The target is a putative ABC transporter ATP-binding protein from the Terrabacteria group. Its binding site consists largely of loops bearing aromatic side chains, bordered by helices that supply a tryptophan and several basic residues.

Target sequence: MQFSYPGADSPVLTGINFEMRPGQTTAVVGSTGSGKTTLVSLIPRLFDVTGGRVLVDGVDVRDIDPDVLWSRVGLVPQKPYLFSGTIASNLRYGRPDATDEQIWQALDTAQASDFVEEMDSTIDAPIAQGGTNVSGGQRQRLSIARALVKRPEIYVFDDAFSALDVATDARLRAALAGQTKDAAVLIVAQRVSTVRQADQIIVLDEGTIVGVGTHTELLDSCQTYREIVESQLSIEEAA

Starting design, a 78-residue minibinder: MRFEVDELGPKEQRIRELEEALRALREALASGKNIFFLLVFTFQDEEGPVELEVPVYGKHPLEFAIEEIELMIAEARQ

The two are predicted to dock like this:
């Protein structure tokens, strides 16, 4: 696939070719400006490709009924907006008929049940516009729970674990794996610890794929990936 | 379609941005067409300005987003 923003002189993405399968977690890593966010935008058709195609179940997304496409995709942004209302109304955003049991299961998977249980009124606790009455990490976890309640066939997590500490991130991803085993999962992240266990890691650099493989394969085969890992080890040592 | 609203900006600009988004969402709901919207709101957080995002697609999400934006407009006009 290839993509250019309207009016741009050159493409942001060129030669992108990879596949995601149900039960598989694919991660995308790369520096700022590598094309990660653009790639995420093409799956829900915020933009369409300017060359090539995006296929869902073998069908070009431009040929799929939009209602069907959106029912199959759950997008979790890095910094989610939560609507004024309650925890329950936010989780029912994508599935209005969700039961309280389904809500609690999603909260538990997202590592949010503990703080929700401690709130007065629990799932009926108020949420202010934007979710400004909860922390950024609580917003991320509630947004993940919202996607889980929807039960899409394709999950897209756009740096959605970035406000979580390493231990919580690991627990959440382990719980996600159990609850998303029938879905294709795309994780866009900067932290190697977030993507290390992915079945497939895509390394983007300046709009192109420079590596594809597991963590151990890329350490052997991809200089760009080794540099990302080494820079993060240096950051962790300095902290 | 992407809509950006700077809730930290001047009142008249905030209202114009909200009304533009509202018009597009209402048109999508009325026509029955499913259009993917990404709403982006800039708010003040503890660490400074933050852009908060929500994807909006489908009838129920459109109704939620429309109601939220109507409330924002009413509050901005007070």
């Amino acid at each position: 696939m290839q993509f250019s923003y309207p009016g741009a002189d050159s493409p942001v993405l060129t030669g992108i070719n990879f596949e995601m399968r149900p039960g598989q977690t694919t991660a995308v890593v790369g520096s700022t400006g590598s094309g990660k966010t653009t790639l995420v935008s093409l799956i829900p058709r915020l933009f369409d490709v300017t060359g090539g195609r995006v296929l869902v179940d073998g069908v070009d997304v431009r040929d799929i009924d939009p209602d069907v496409l959106w029912s199959r995709v759950g997008l979790v942004p890095q910094k989610p907006y939560l609507f004024s209302g309650t925890i329950a109304s936010n989780l029912r955003y994508g599935r209005p008929d969700a039961t309280d049991e389904q809500i609690w299961q999603a909260l538990d998977t997202a590592q949010a049940s503990d703080f929700v249980e401690e709130m007065d009124s629990t799932i009926d606790a108020p949420i202010a516009q934007g979710g400004t009455n909860v922390s950024g990490g609580q917003r991320q976890r509630l947004s993940i729970a919202r996607a889980l309640v929807k039960r899409p066939e394709i999950y897209v997590f756009d740096d959605a674990f970035s406000a979580l500490d390493v231990a919580t991130d690991a627990r959440l991803r382990a719980a996600l794996a159990g609850q998303t085993k029938d879905a294709a999962v795309l994780i866009v992240a900067q932290r190697v610890s977030t993507v290390r266990q992915a079945d497939q890691i895509i390394v983007l650099d300046e709009g192109t794929i420079v590596g594809v493989g597991t963590h151990t394969e890329l350490l052997d085969s991809c200089q760009t990936y080794r540099e990302i890992v080494e820079s993060q080890l240096s950051i962790e040592e300095a902290a | 379609m992407r809509f950006e609203v700077d809730e930290l900006g001047p009142k008249e600009q905030r209202i114009r941005e909200l009304e533009e988004a509202l018009r597009a969402l209402r048109e999508a709901l009325a026509s029955g067409k499913n259009i993917f919207f990404l709403l982006v709101f800039t708010f003040q957080d503890e660490e400074g300005p933050v852009e908060l995002e929500v994807p909006v697609y489908g009838k129920h999400p459109l109704e939620f987003a429309i109601e939220e934006i109507e409330l924002m407009i009413a509050e901005a006009r007070q």

All structures described here, and every gain, loss or lack of change in binding, were estimated by computation rather than measured.

In the starting model, the binder's third strand paired with the backbone of target K79 and Y81, while its second helix lay across target Y81, F83, S84 and Y93. Each trial edited the working design, meaning the best binder so far, and was compared with it.

Trial 1 tested V54L+H60P, and the computed verdict was detrimental. In the binder's third strand, V54 had touched target Y81, F83 and Y93, whereas leucine lost Y93. In the second helix, H60 had hydrogen-bonded to the backbone of target R92 and rested against Y93 and P96. Proline, which cannot donate that bond, met target W70 instead. Either edit could have been responsible, and neither was kept.

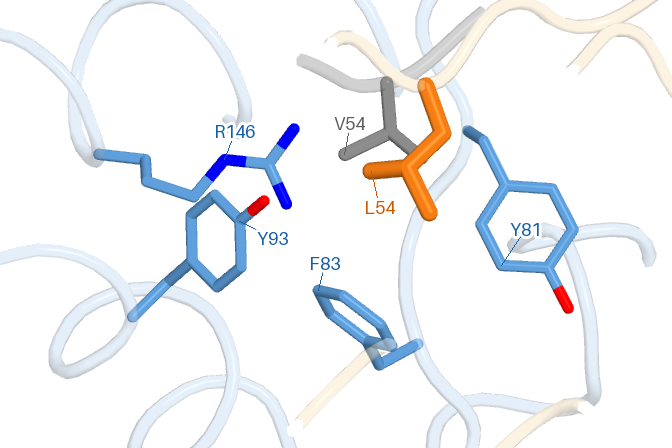
V54L beside target Y81, F83, Y93 and R146, with the old side chain in gray, the new one in orange and target residues in blue. The close-ups each come from a single predicted structure, whose polar contacts are dashed; the description keeps to bonds found in a majority of the models.

In trial 2, calculations indicated that P61Q favored complex formation. The proline, in the binder's second helix, had simply leaned on target Y93. Glutamine preserved that contact and added hydrogen bonds to both the backbone and side chain of the tyrosine. These plausibly outweighed the loss of a bond from binder Y57 to the backbone of target V73. P61Q entered the working design.

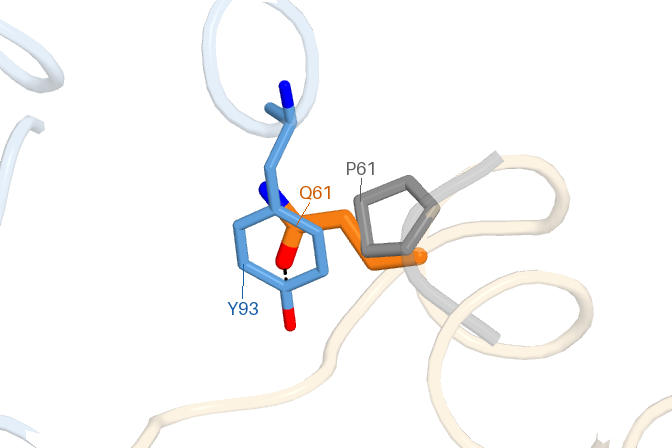
P61Q beside target Y93.

For F43M+F64V, in trial 3, the model expected binding to rise. On the binder's second strand, methionine retained the phenylalanine's contacts with target Y81 and Q129 but gave up T132. In the second helix, valine stayed against target F83 and Y93 but no longer reached S89. Binder Y57 regained its bond to target V73, while binder Q61 lost its bond to the side chain of target Y93. Slimmer hydrophobic residues may have fitted better among the target's rings, though neither edit could be credited separately. Both were carried forward.

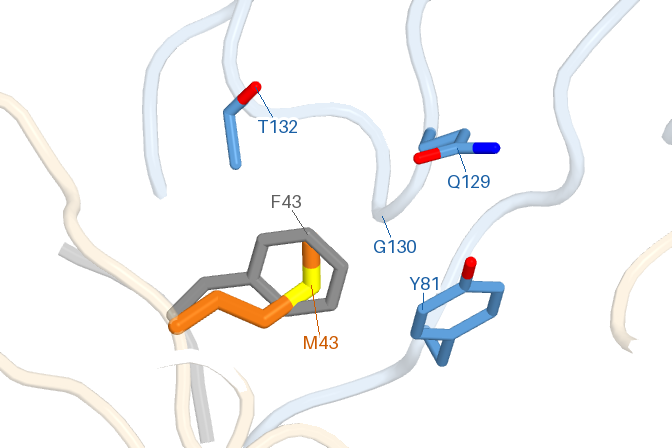
F43M with target Y81, Q129, G130 and T132.

Trial 4 placed L52I+E68L in the binder and was predicted to weaken binding greatly. L52, on the third strand, had nestled among target K79, P80, Y81 and G130. E68, on the second helix, had hydrogen-bonded to target Y81 and to the side chain and backbone of S84. The variant could not be placed reliably on the target, so its contacts were unknown. Leucine's inability to make those bonds was one possible cause, and isoleucine's branching near the backbone another. The pair was dropped.

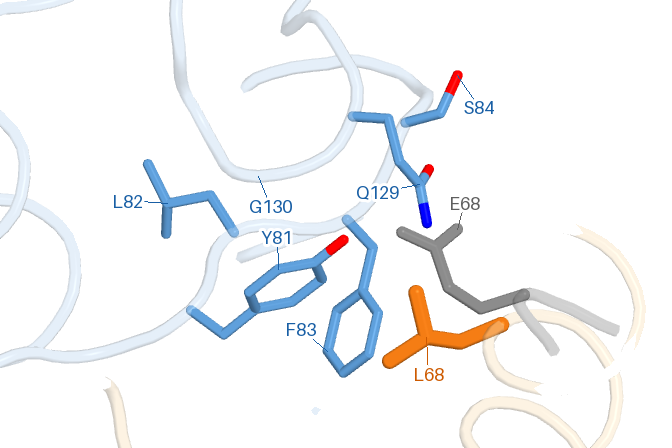
E68L with target Y81, F83, S84 and neighboring residues.

In trial 5, predicted binding by the E68S variant trailed that of the working design. Serine still touched target F83 but made none of the glutamate's hydrogen bonds to Y81 and S84. Farther along the binder's helix, M72 lost target Y81 and E75 lost its bond to target Q129. The position apparently needed reach as well as polarity, and E68 stayed.

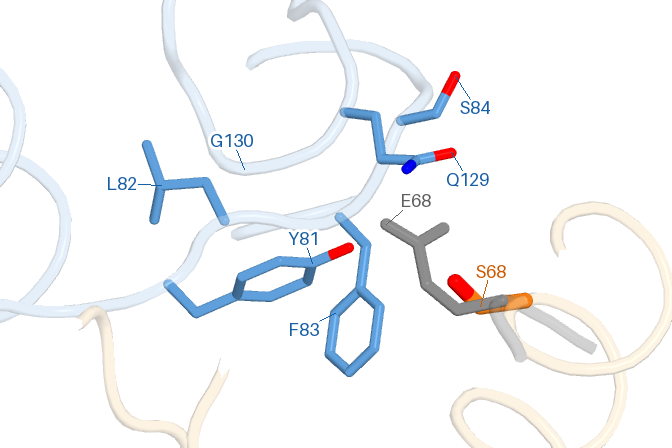
E68S with target Y81, F83, S84 and Q129.

Carrying K11R, the modelled complex of trial 6 appeared about as stable as that of the working design. Neither lysine nor arginine at this position in the binder's first helix made lasting contact with the target, and the charge was unchanged. The edit was not adopted.

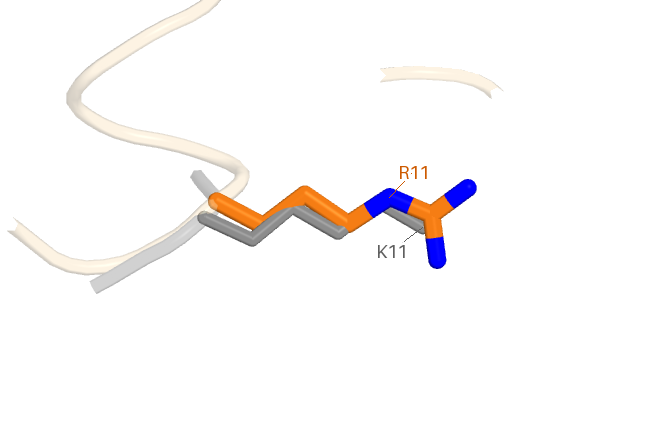
K11R, with no target residue near enough to be drawn.

Trial 7 assessed V50Y+E75S, which the computation judged detrimental. On the binder's third strand, V50 had lain against target K79, while the bulkier tyrosine only grazed target T132 and R139. In the second helix, serine lost the hydrogen bond that E75 had made to target Q129. The salt bridge from binder D45 to target R139 also disappeared, as did the contacts of binder M43. Tyrosine may have crowded this corner, but the edits were not separated, and both were discarded.

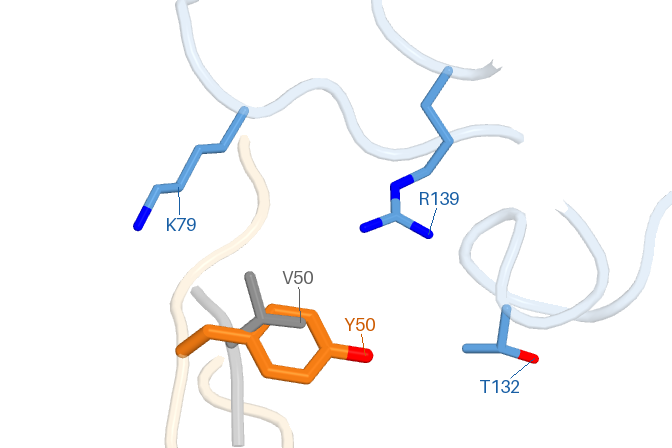
V50Y near target K79, T132 and R139.

In trial 8, calculations indicated that V54L+Y57F was roughly neutral toward complex formation. Binder L54 touched target Y81 and Y93 but lost F83. At loop position 57, removing the hydroxyl ended the bond to the backbone of target V73, though the ring stayed on target W70 and picked up P66. The tolerance of leucine here hinted that H60P had been the costlier edit in trial 1. The working design was unchanged.

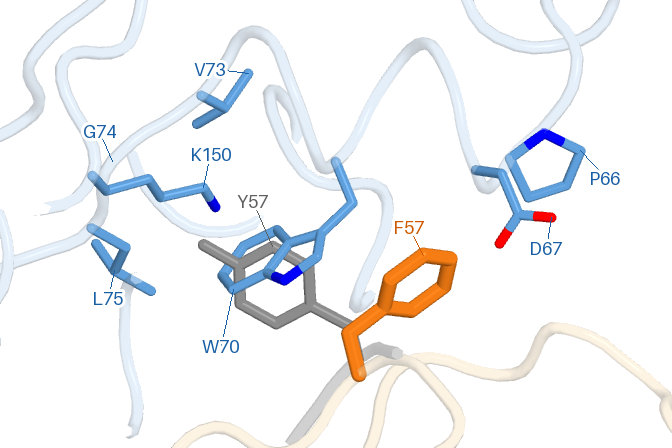
Y57F among target P66, W70, V73 and their neighbors.

For Y57F+Q61P, in trial 9, the model expected binding to hold. Binder F57 exchanged the tyrosine's hydrogen bond for contact with target P66 and D67, alongside W70. The restored proline still touched target Y93 but lacked the bond to its backbone, and binder H60 lost its bond to target R92. These bonds seemed dispensable while the packing remained. Neither edit was retained.

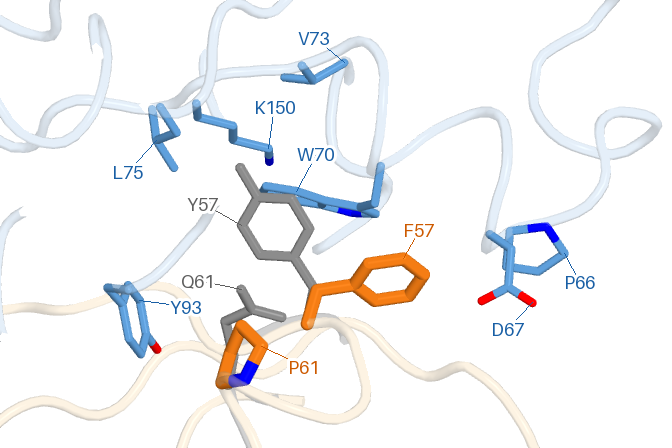
Y57F+Q61P with target P66, D67, W70, V73 and Y93.

Trial 10 introduced A65R, which sharply weakened predicted binding. The alanine, in the binder's second helix, had only brushed target F83, and no trustworthy arrangement of the complex emerged with arginine. A long, charged side chain probably had no room there and may have disturbed either the interface or the binder's own fold. Alanine stayed.

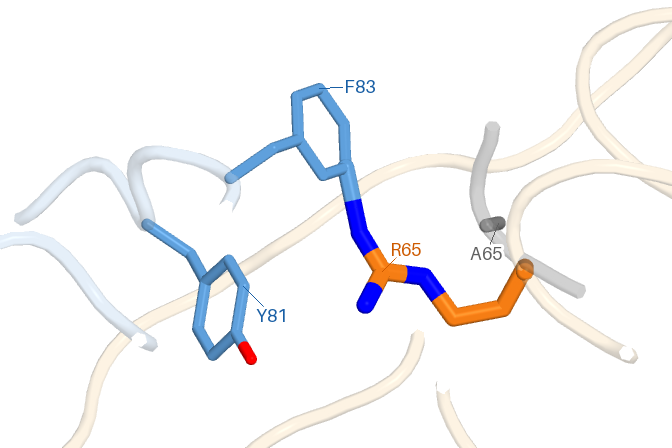
A65R beside target Y81 and F83.

In trial 11, computed binding by the Y57F+V64A variant resembled that of the working design. Binder F57 again lay against target P66, D67 and W70 without the bond to V73. Trimming binder V64 to alanine removed its contact with target F83 but preserved the one with Y93, suggesting that position 64 needed little bulk. The pair was not carried forward.

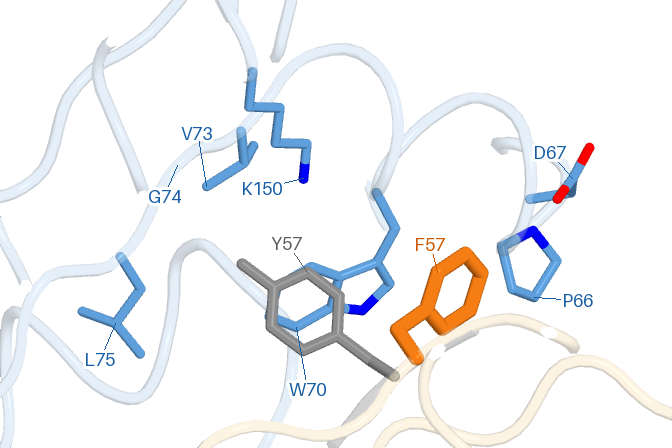
Y57F with target P66, D67, W70 and V73.

With E75D, in trial 12, the modelled complex looked about as stable as before. The shorter aspartate kept the charge but only skimmed target Q129, to which glutamate had hydrogen-bonded, and binder M72 also lost touch with Q129. That bond seemed to contribute little, which pointed tentatively to V50Y as the problem in trial 7. E75 remained.

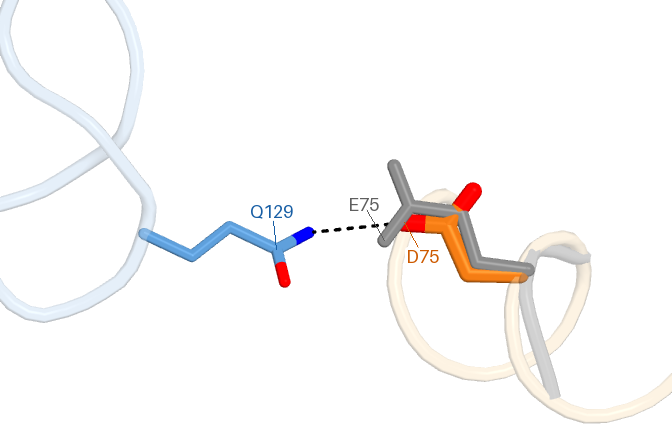
E75D beside target Q129.

Trial 13 examined E51I+P55D, and the predicted effect was inconsequential. Both positions lay on the binder's third strand, where residue 51 scarcely reached target K79 with either side chain. Aspartate at 55 gave up the proline's packing against target L75 and P77 but kept the hydrogen bond from its own backbone to target Y93. Binder V50 lost target K79, and binder H60 lost its bond to target R92. The contacts did not explain why these losses cost so little. Neither edit was kept.

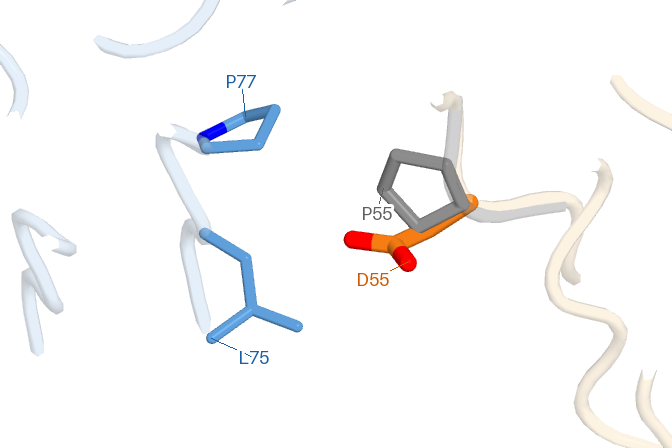
P55D with target L75 and P77.

In trial 14, calculations found Q61P alone about neutral toward complex formation. As in trial 9, proline stayed against target Y93 while the binder's bonds to the backbones of target Y93 and R92 were lost. Reversing the edit from trial 2 thus did not erase its predicted gain. Glutamine may have mattered less once F43M+F64V was present and its bond to the target Y93 side chain had gone. The working design kept Q61.

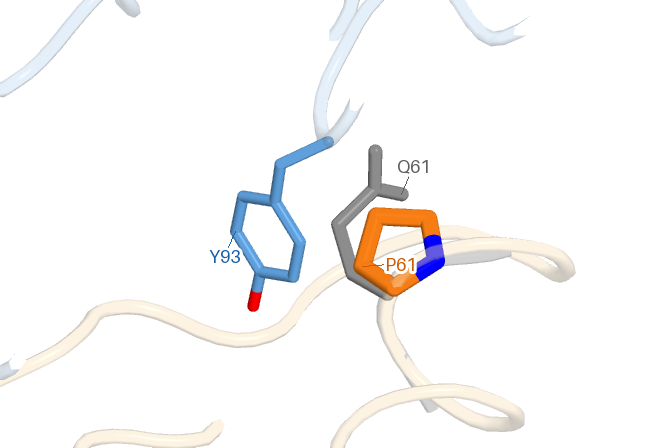
Q61P beside target Y93.

For L71M, in trial 15, the model expected binding to stay about level. Both hydrophobic side chains, on the binder's second helix, made only glancing contact with target S84 and Q129, consistent with a position at the rim of the interface. The edit was left out.

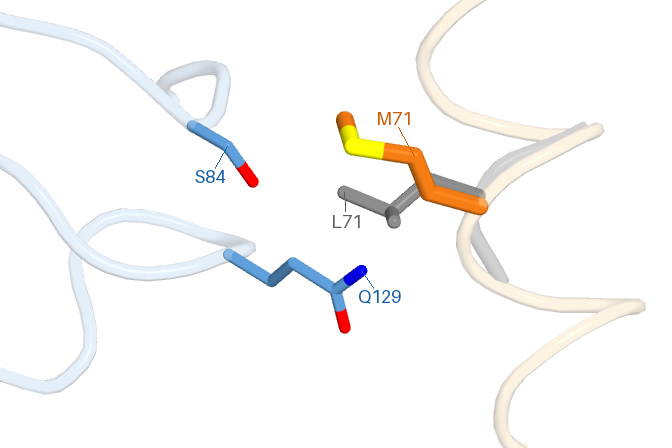
L71M near target S84 and Q129.

The best design overall was the one from trial 3, carrying F43M+P61Q+F64V. It was predicted to bind far better than the start, and its interface was modelled with confidence.

Final sequence: MRFEVDELGPKEQRIRELEEALRALREALASGKNIFFLLVFTMQDEEGPVELEVPVYGKHQLEVAIEEIELMIAEARQ

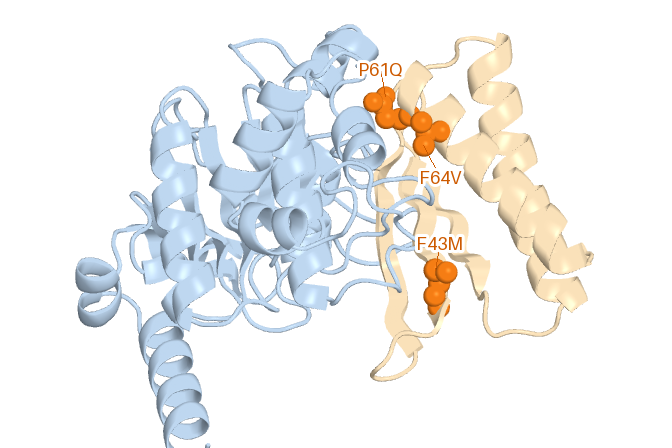
The whole final complex, with the target in pale blue, the binder in pale orange and the side chains that differ from the start as orange spheres.

The predictions favored a binder that covered target Y81, F83 and Y93 with hydrophobic side chains, mostly of modest size: M43, L52, V54 and V64, together with F41 and M72. The backbone of binder E53 paired with target K79 and Y81, and binder D45 formed a salt bridge with target R139. The clearest polar requirement was at binder position 68, where glutamate was long enough to hydrogen-bond to target Y81 and S84. Either tyrosine or phenylalanine at 57 served against target W70, and glutamine at 61 helped in the starting design but was interchangeable with proline in the final one.

The predictions argued against shortening binder E68 to serine or putting a large, charged residue in place of A65. On the less direct evidence of paired edits, they also disfavored proline at 60, a bulky ring at 50, and L52I combined with E68L. Conservative edits at binder positions 11, 71 and 75 made little computed difference.